Designing a minibinder for cilia- and flagella-associated protein 36

The target, from Chloropicon and possibly one domain of the protein: MSGTIIEDVAEFLFEDEAFGNSLETFAKENCGVFTDSDEHKLEYTELYQKYQGLFEEKLESFLSTKNYTSDQFMQACQEAAEKGDEEDMNGAFLNFLLALVDYTTFVQMMKEAAGVE

The starting binder: QKEPEEEIKLFSEELKELKEEEGAKNPPPIIIKIIILILKVFRLYRYIKNNNPDPKEQEKQEKEVFKIIKKALKLIKKIKKKQ

A model of the two together, with the target as the first chain:
Amino acid sequence: MSGTIIEDVAEFLFEDEAFGNSLETFAKENCGVFTDSDEHKLEYTELYQKYQGLFEEKLESFLSTKNYTSDQFMQACQEAAEKGDEEDMNGAFLNFLLALVDYTTFVQMMKEAAGVE
Amino acid sequence: QKEPEEEIKLFSEELKELKEEEGAKNPPPIIIKIIILILKVFRLYRYIKNNNPDPKEQEKQEKEVFKIIKKALKLIKKIKKKQ
């Protein structure tokens, strides 16, 4: 049943309406250290790690309840990413997850919340 | 609750507004709004898969939802390239 891990993770994330709220709250509470400078402060990395924590602990716990390992999930994501241009929902979900955890996307999101673009 | 066709229209309009705001001189926080929109659209997709008795209508609605997600992801990539 290839793709089942990705679908199960999507269901977990989508059923949690509070997840989007937690992203907004995190941005509002932590955006003050972000400036329009091209320099990446040490605080950016520390906040990025906390940002990853918003869903990594939750995701890891979820995977264990389904008897998946983190390695199995990462393997499924790598296989879907190698398809790259696949026109299906698993590919779209993977592209969304990659955008969500991408450091550059995180920094841009925080700068926008701070009003510095 | 709401019919999938109605929600598809609402999400399409929301994405259109976000595209206009991205092009504005002083845009609001767009990326997190796009992320939340994508979460809502994925939830609608699963509802359609589980609750649509007409296979042809289900396929049509799934394609429309997929297009919204692709456009939203493309908008995120566009915003990232401006930096």
């Amino acid at each position: 049943m290839s793709g089942t891990i990705i679908e199960d993770v999507a269901e977990f994330l989508f059923e949690d309406e509070a997840f989007g709220n937690s992203l907004e709250t995190f941005a509002k509470e932590n955006c003050g250290v972000f400036t329009d400078s091209d320099e990446h402060k040490l605080e950016y990395t520390e906040l990025y790690q906390k940002y990853q924590g918003l869903f990594e602990e939750k995701l890891e716990s979820f995977l264990s309840t389904k008897n998946y390992t983190s390695d199995q999930f990462m393997q499924a994501c790598q296989e879907a990413a190698e398809k790259g241009d696949e026109e299906d929902m698993n590919g779209a979900f993977l592209n969304f997850l990659l955008a969500l955890v991408d450091y550059t996307t995180f920094v841009q999101m925080m700068k926008e919340a701070a009003g510095v673009e | 609750q709401k019919e999938p066709e109605e929600e598809i229209k609402l999400f399409s309009e929301e994405l259109k507004e976000l595209k206009e705001e991205e092009g504005a001189k002083n845009p609001p926080p767009i990326i997190i709004k796009i992320i939340i929109l994508i979460l809502k659209v994925f939830r609608l997709y699963r509802y359609i898969k589980n609750n649509n008795p007409d296979p042809k209508e289900q396929e049509k609605q799934e394609k429309e939802v997929f297009k919204i997600i692709k456009k939203a992801l493309k908008l995120i990539k566009k915003i990232k390239k401006k930096q």

The site is a mostly helical surface where the target's hydrophobic F14, L23, M89, F93, F96, L100 and M109 lie among acidic residues. The binder meets it with helix 2, helix 3 and short stretches of loop. All structures and binding outcomes here are computer predictions, not measurements. Each mutant is made from the working design, the best so far, and compared with it.

1. The binder's L39, in helix 2, rests against the target's F14 and F96. Is the L39→W mutant predicted to bind at least as well as the working design? No, it falls short. The model finds no reliable placement for it, probably because tryptophan is too bulky for the space beside these rings.

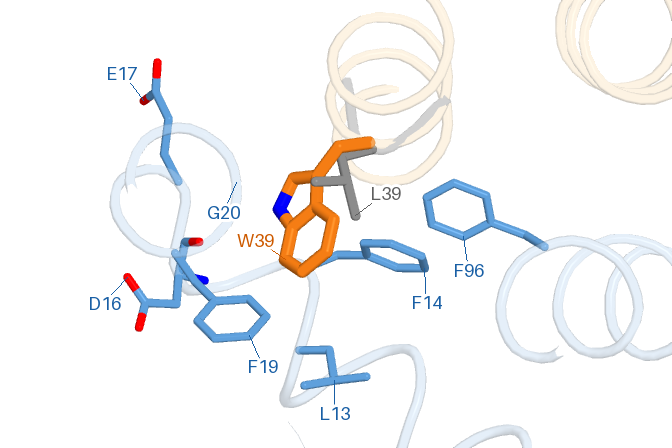
L39→W near the target's F14, F19 and F96, with the old side chain gray, the new one orange and target residues blue. Each close-up shows one of several predicted models, with close polar atoms joined by dashes; some don't hold up in repeat predictions, and the text doesn't count them.

2. In helix 2, I35 touches the target's F96 and L100, while F42 sits among its F14, M89, F93 and F96. How does I35→Y + F42→L affect the computed favourability of binding? It drops sharply, and the binding mode becomes uncertain. Tyrosine may crowd one hydrophobic spot while leucine underfills another, but either edit could be responsible.

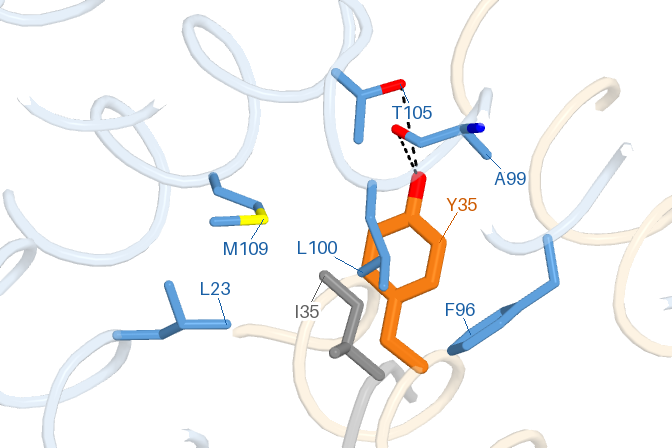
I35→Y with the target's L23, F96, L100 and M109.

3. R43, in helix 2, forms a salt bridge with the target's E17. What does R43→M predict for target engagement? Probably weaker engagement, with no dependable docking. Methionine keeps much of the reach but lacks the positive charge, which likely suits this acidic patch.

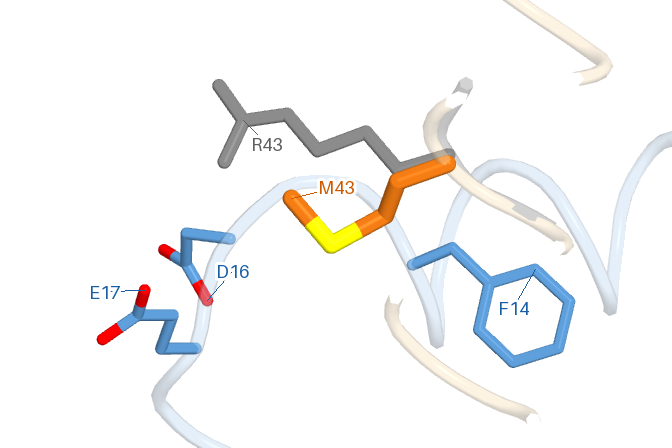
R43→M beside the target's F14, D16 and E17.

4. F42 occupies the target's hydrophobic cluster, and the binder's last residue, Q83, touches and hydrogen-bonds to the target's Q108. Does F42→H + Q83→L match the working design in predicted binding? No, it falls far short, and its position is unresolved. Polar histidine seems ill suited to the cluster, though leucine also cannot make a side-chain hydrogen bond, so the cause is unsettled.

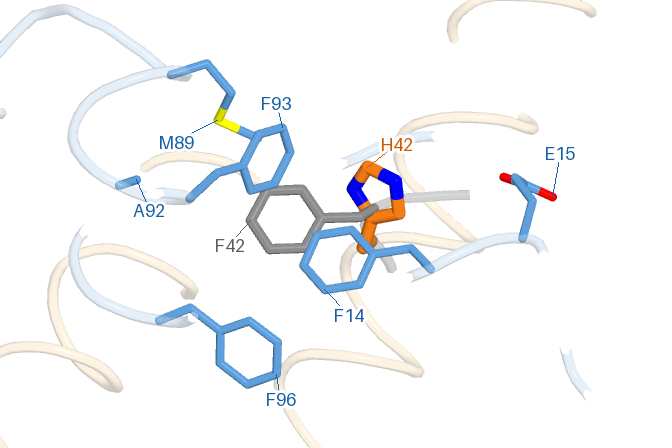
F42→H among the target's F14, M89, F93 and F96.

5. P29, in the loop before helix 2, lies against the target's E112 and A113. What happens to the modelled favourability of binding with P29→L? It is essentially unaffected. Leucine touches only A113, suggesting that this edge position tolerates some change. Proline stays.

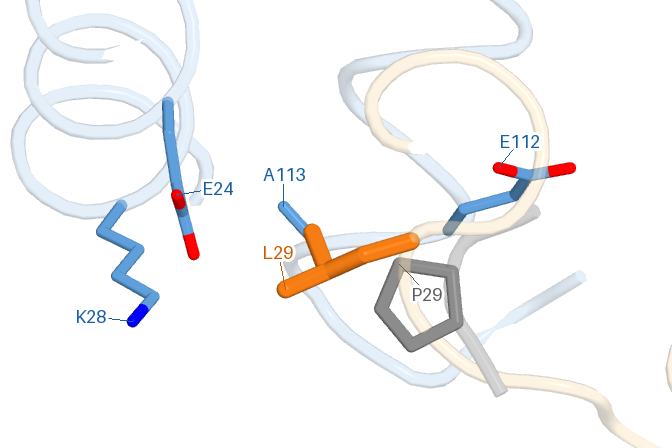
P29→L near the target's E112 and A113.

6. The next loop residue, I30, hydrogen-bonds through its backbone to the target's E112. What engagement should be expected from I30→L? Probably stronger engagement, and this mutant becomes the working design. Leucine keeps the same bond, while the binder's distant K80 gains one to the target's T104. The local contacts do not explain the improvement.

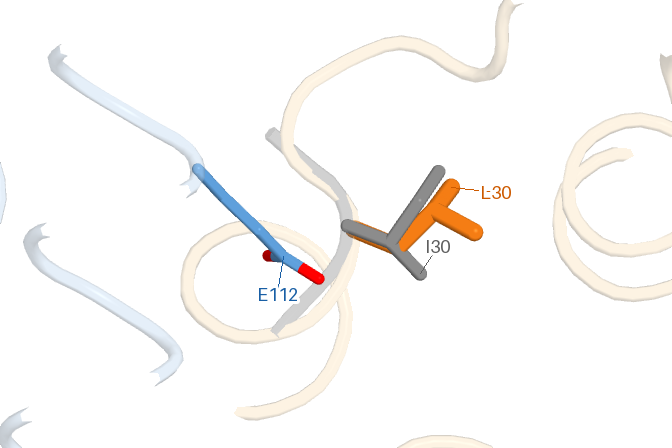
I30→L beside the target's E112.

7. L30 holds that backbone bond, and L73, in helix 3, leans on the target's N95 and F96. Is L30→F + L73→A predicted to keep up with the working design? No, it falls well behind, with no trustworthy arrangement of the two chains. Alanine may leave F96 poorly covered, or phenylalanine may disturb the loop.

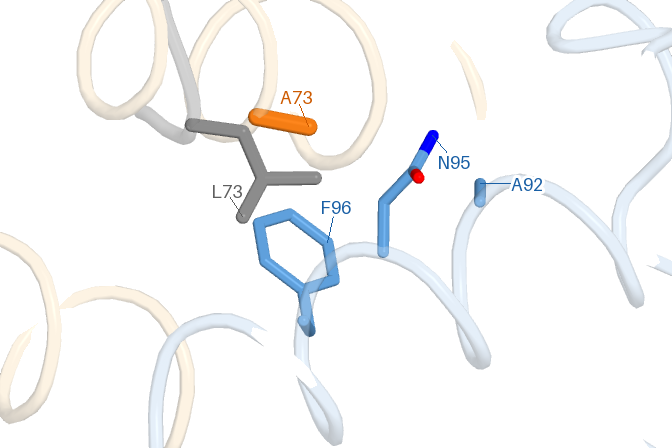
L73→A facing the target's A92, N95 and F96.

8. R46, in helix 2, contacts the target's E11 and E15, forming a salt bridge with E11; L73 again meets the target's N95 and F96. How does computed binding respond to R46→H + L73→A? It becomes much less favourable, and the model cannot place the binder securely. Two large losses now share L73→A, which casts suspicion on it, although it is never tested alone.

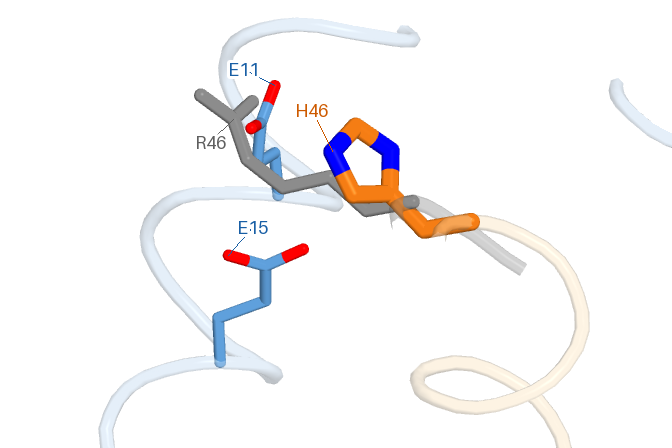
R46→H beside the target's E11 and E15.

9. R43 now lies against the target's E15 and E17, and Q83 still bonds to the target's Q108. What is the forecast for engagement with R43→I + Q83→N? Probably much weaker engagement, without a well-defined complex. Removing charge beside an acidic patch echoes mutant 3, but the terminal edit could contribute.

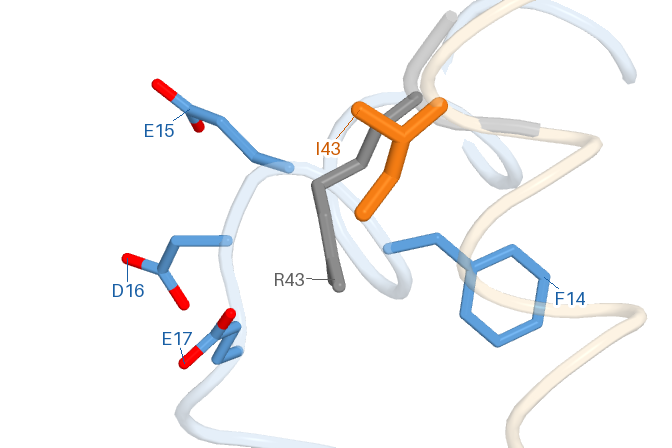
R43→I near the target's F14, E15, D16 and E17.

10. I32, early in helix 2, nestles against the target's L23, E24 and M109. Does I32→K hold its own in predicted binding? No, it does far worse, and no convincing placement emerges. Although E24 offers an opposite charge, burying lysine against leucine and methionine probably costs too much.

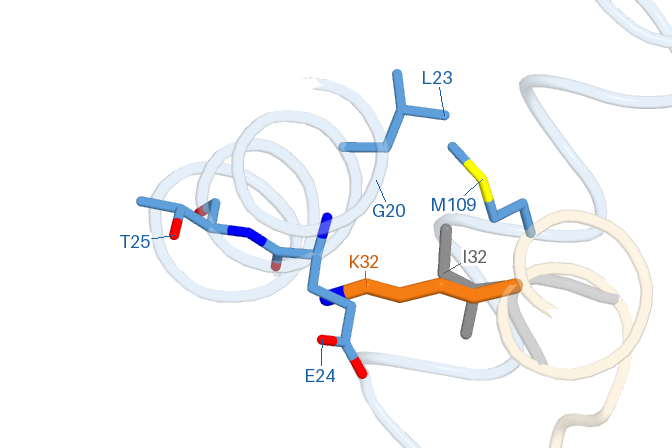
I32→K overlaid on the working design's pose, with the target's L23, E24 and M109.

11. I31, in helix 2, touches the target's Q108, M109 and E112, with a backbone bond to E112; R46 pairs with the target's E11 and touches its E15. Which way does I31→M + R46→F move the computed favourability of binding? It goes up, and both edits are carried forward. M31 keeps the backbone bond and rests on the target's T105, Q108 and M109, while F46 lies across its E7, A10 and E11. The binder's N50 gains a hydrogen bond to E11, though K80 loses its bond to the target's T104 and its packing on T105. New nonpolar contact may outweigh the lost salt bridge, but neither edit can be credited alone.

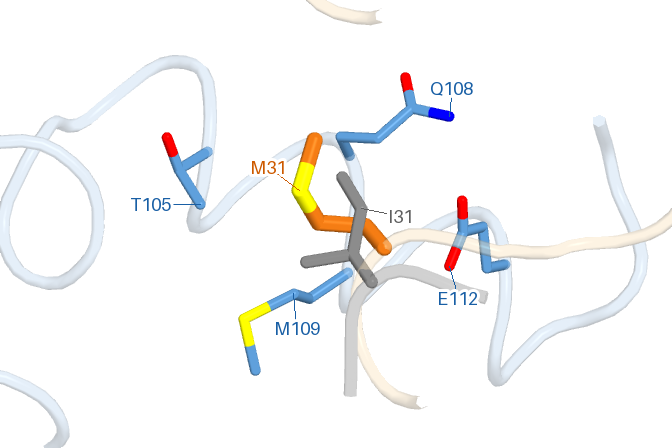
I31→M with the target's T105, Q108, M109 and E112.

12. L39 now contacts the target's F14, F19 and F96. What does the model expect of engagement after L39→A? Probably stronger engagement, so alanine joins the working design. A39 still touches F14 and F19, and the binder's I35 newly reaches the target's F19 and L23. The binder's R43 and K77 lose contact with the target's E17 and salt bridging to its E86, respectively. Together with mutant 1, this suggests that a small side chain lets helix 2 settle better.

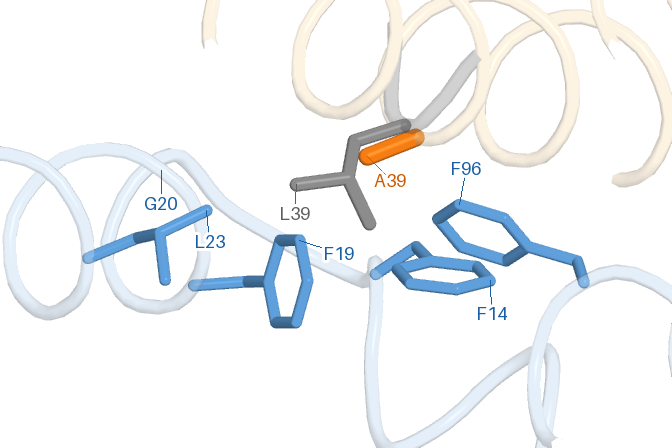
L39→A among the target's F14, F19, G20, L23 and F96.

13. I32 still meets the target's L23, E24 and M109. Is I32→L at least the working design's equal in predicted binding? Yes, it roughly matches it, but is not adopted. Leucine keeps all three partners, while the binder's I35 and F46 slip off the target's L23 and E7, respectively. Given the lysine result, hydrophobicity seems to matter more here than branching.

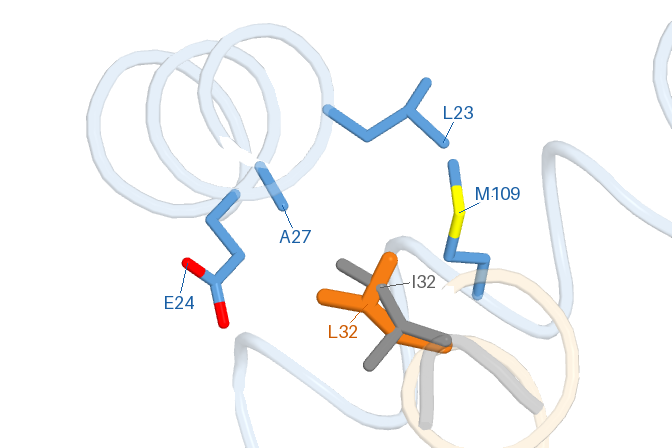
I32→L beside the target's L23, E24, A27 and M109.

14. K49, in helix 2, makes a salt bridge with the target's E7. How is the modelled favourability of binding affected by K49→R? It hardly moves, and lysine stays. Arginine makes the same bridge, so either positive side chain appears to serve.

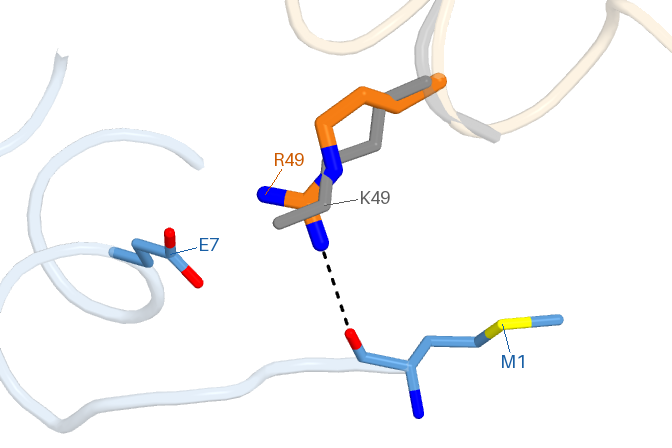
K49→R near the target's M1 and E7.

15. K70, in helix 3, forms a salt bridge with the target's E87, and Q83 rests against the target's Q108. What is the predicted consequence of K70→G + Q83→N for engagement? Probably stronger engagement, and both edits are kept. G70 has no lasting target contact, and N83 stays against Q108. The binder's F46 gains the target's M89, and K80 settles on its T104 and T105; I32 leaves the target's L23 and E24, and I35 leaves its M109. These shifts neither clearly explain the gain nor assign it to one edit. Asparagine is evidently tolerated here, which points toward R43→I as the trouble in mutant 9.

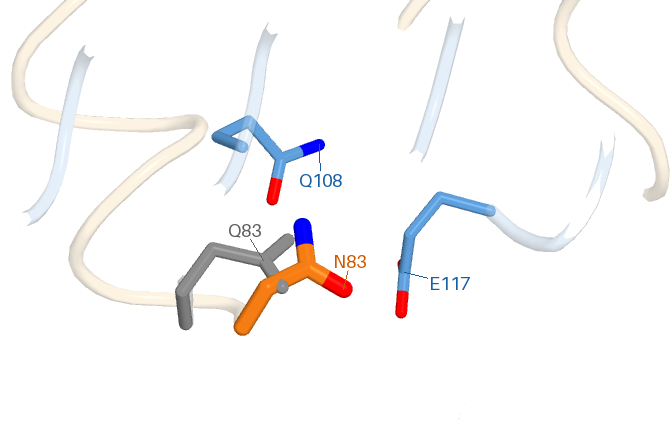
Q83→N near the target's Q108 and E117.

16. L73 sits against the target's N95 and F96. Does L73→H reach the working design's level of predicted binding? No, it falls short. Histidine keeps both partners and adds a hydrogen bond to the backbone of F96; the binder's I35 regains the target's M109, while K80 loses its T104. The new bond probably does not repay replacing a nonpolar side chain beside an aromatic ring.

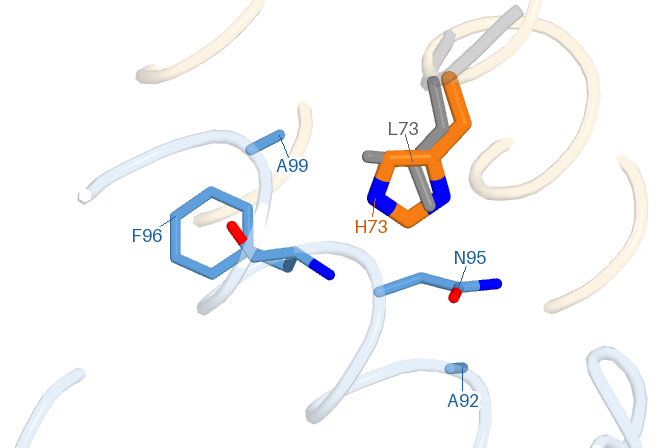
L73→H with the target's A92, N95, F96 and A99.

17. F66, in helix 3, covers the target's E87, D88, M89 and A92. What does F66→L do to the computed favourability of binding? It leaves it about level, and phenylalanine stays. Leucine touches only D88 and M89. The binder's I32 regains the target's L23 and E24, while K80 stops packing on its T104 and T105. An aromatic ring seems optional here.

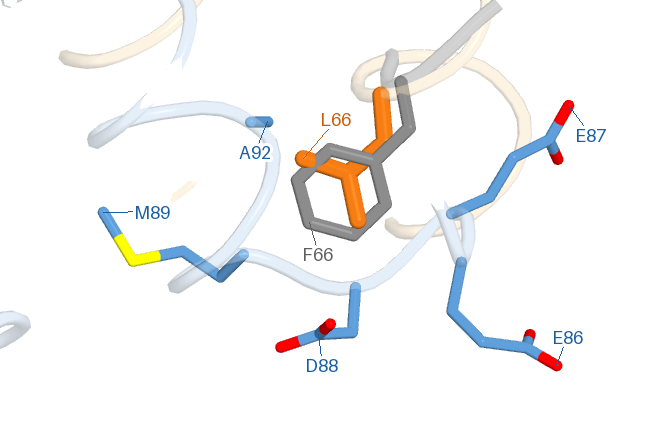
F66→L near the target's E87, D88, M89 and A92.

18. F42 is surrounded by the target's F14, M89, A92, F93 and F96. What engagement is predicted for F42→K? Probably far weaker engagement, with the docking left uncertain. Lysine would bring a charge into a nonpolar pocket. This single edit shows the position's sensitivity and is consistent with the losses in mutants 2 and 4.

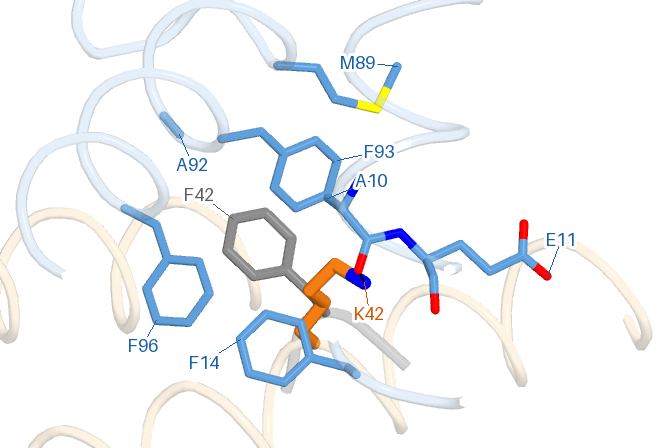
F42→K among the target's F14, M89, A92, F93 and F96.

19. F66 again spans the target's E87, D88, M89 and A92. Is F66→M expected to bind at least as well as the working design? Yes, it about matches it, without replacing it. Methionine touches E87 and M89. The binder's I32 and K80 shift as in mutant 17, and R43 meets the target's D16. All three side chains tried here reach M89, which may be the contact that counts.

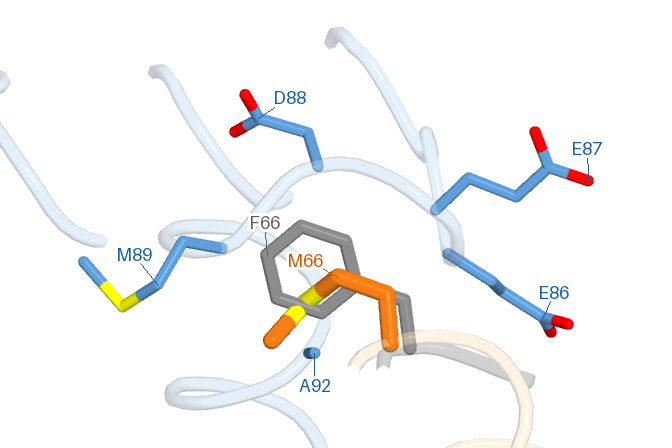
F66→M near the target's E87, D88, M89 and A92.

The best design overall is mutant 15, carrying I30→L + I31→M + L39→A + R46→F + K70→G + Q83→N. Its interface is modelled with confidence, and its predicted binding is far better than the starting binder's.

Its sequence: QKEPEEEIKLFSEELKELKEEEGAKNPPPLMIKIIILIAKVFRLYFYIKNNNPDPKEQEKQEKEVFKIIGKALKLIKKIKKKN

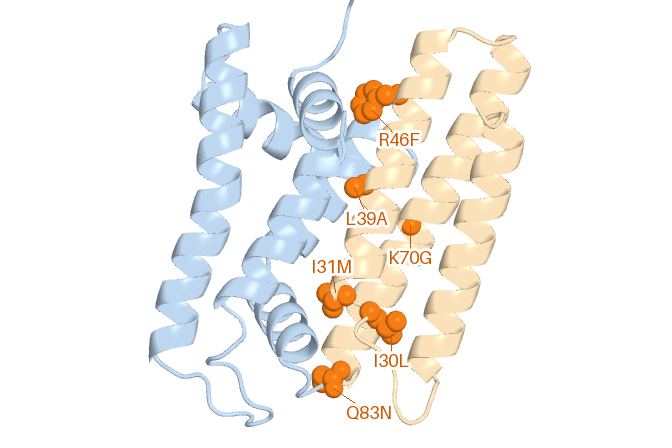
The final complex, with the target pale blue, the binder pale orange and side chains that differ from the start as orange spheres.

The predictions favor a closely fitted hydrophobic face on the binder's helix 2. F42 fills the pocket around the target's F14, M89, F93 and F96, while I35 and I38 also cover F96. Position 39 does best small, as alanine, and position 32 takes isoleucine or leucine. On helix 3, leucine is preferred at 73, whereas 66 accepts phenylalanine, leucine or methionine. M31 and F46 extend the nonpolar contact, though they are supported only as a pair.

Around this core, the predictions favor leucine at 30, arginine at 43, and lysine or arginine at 49 facing the target's E7. The best design also retains backbone bonds from positions 30 and 31 to the target's E112, and a salt bridge from K80 to its D102. Not every salt bridge is needed, since those from positions 46 and 70 disappear in improved mutants. The edits to avoid are lysine at 32 or 42, tryptophan at 39, histidine at 73 and loss of the charge at 43, with alanine at 73 also suspect.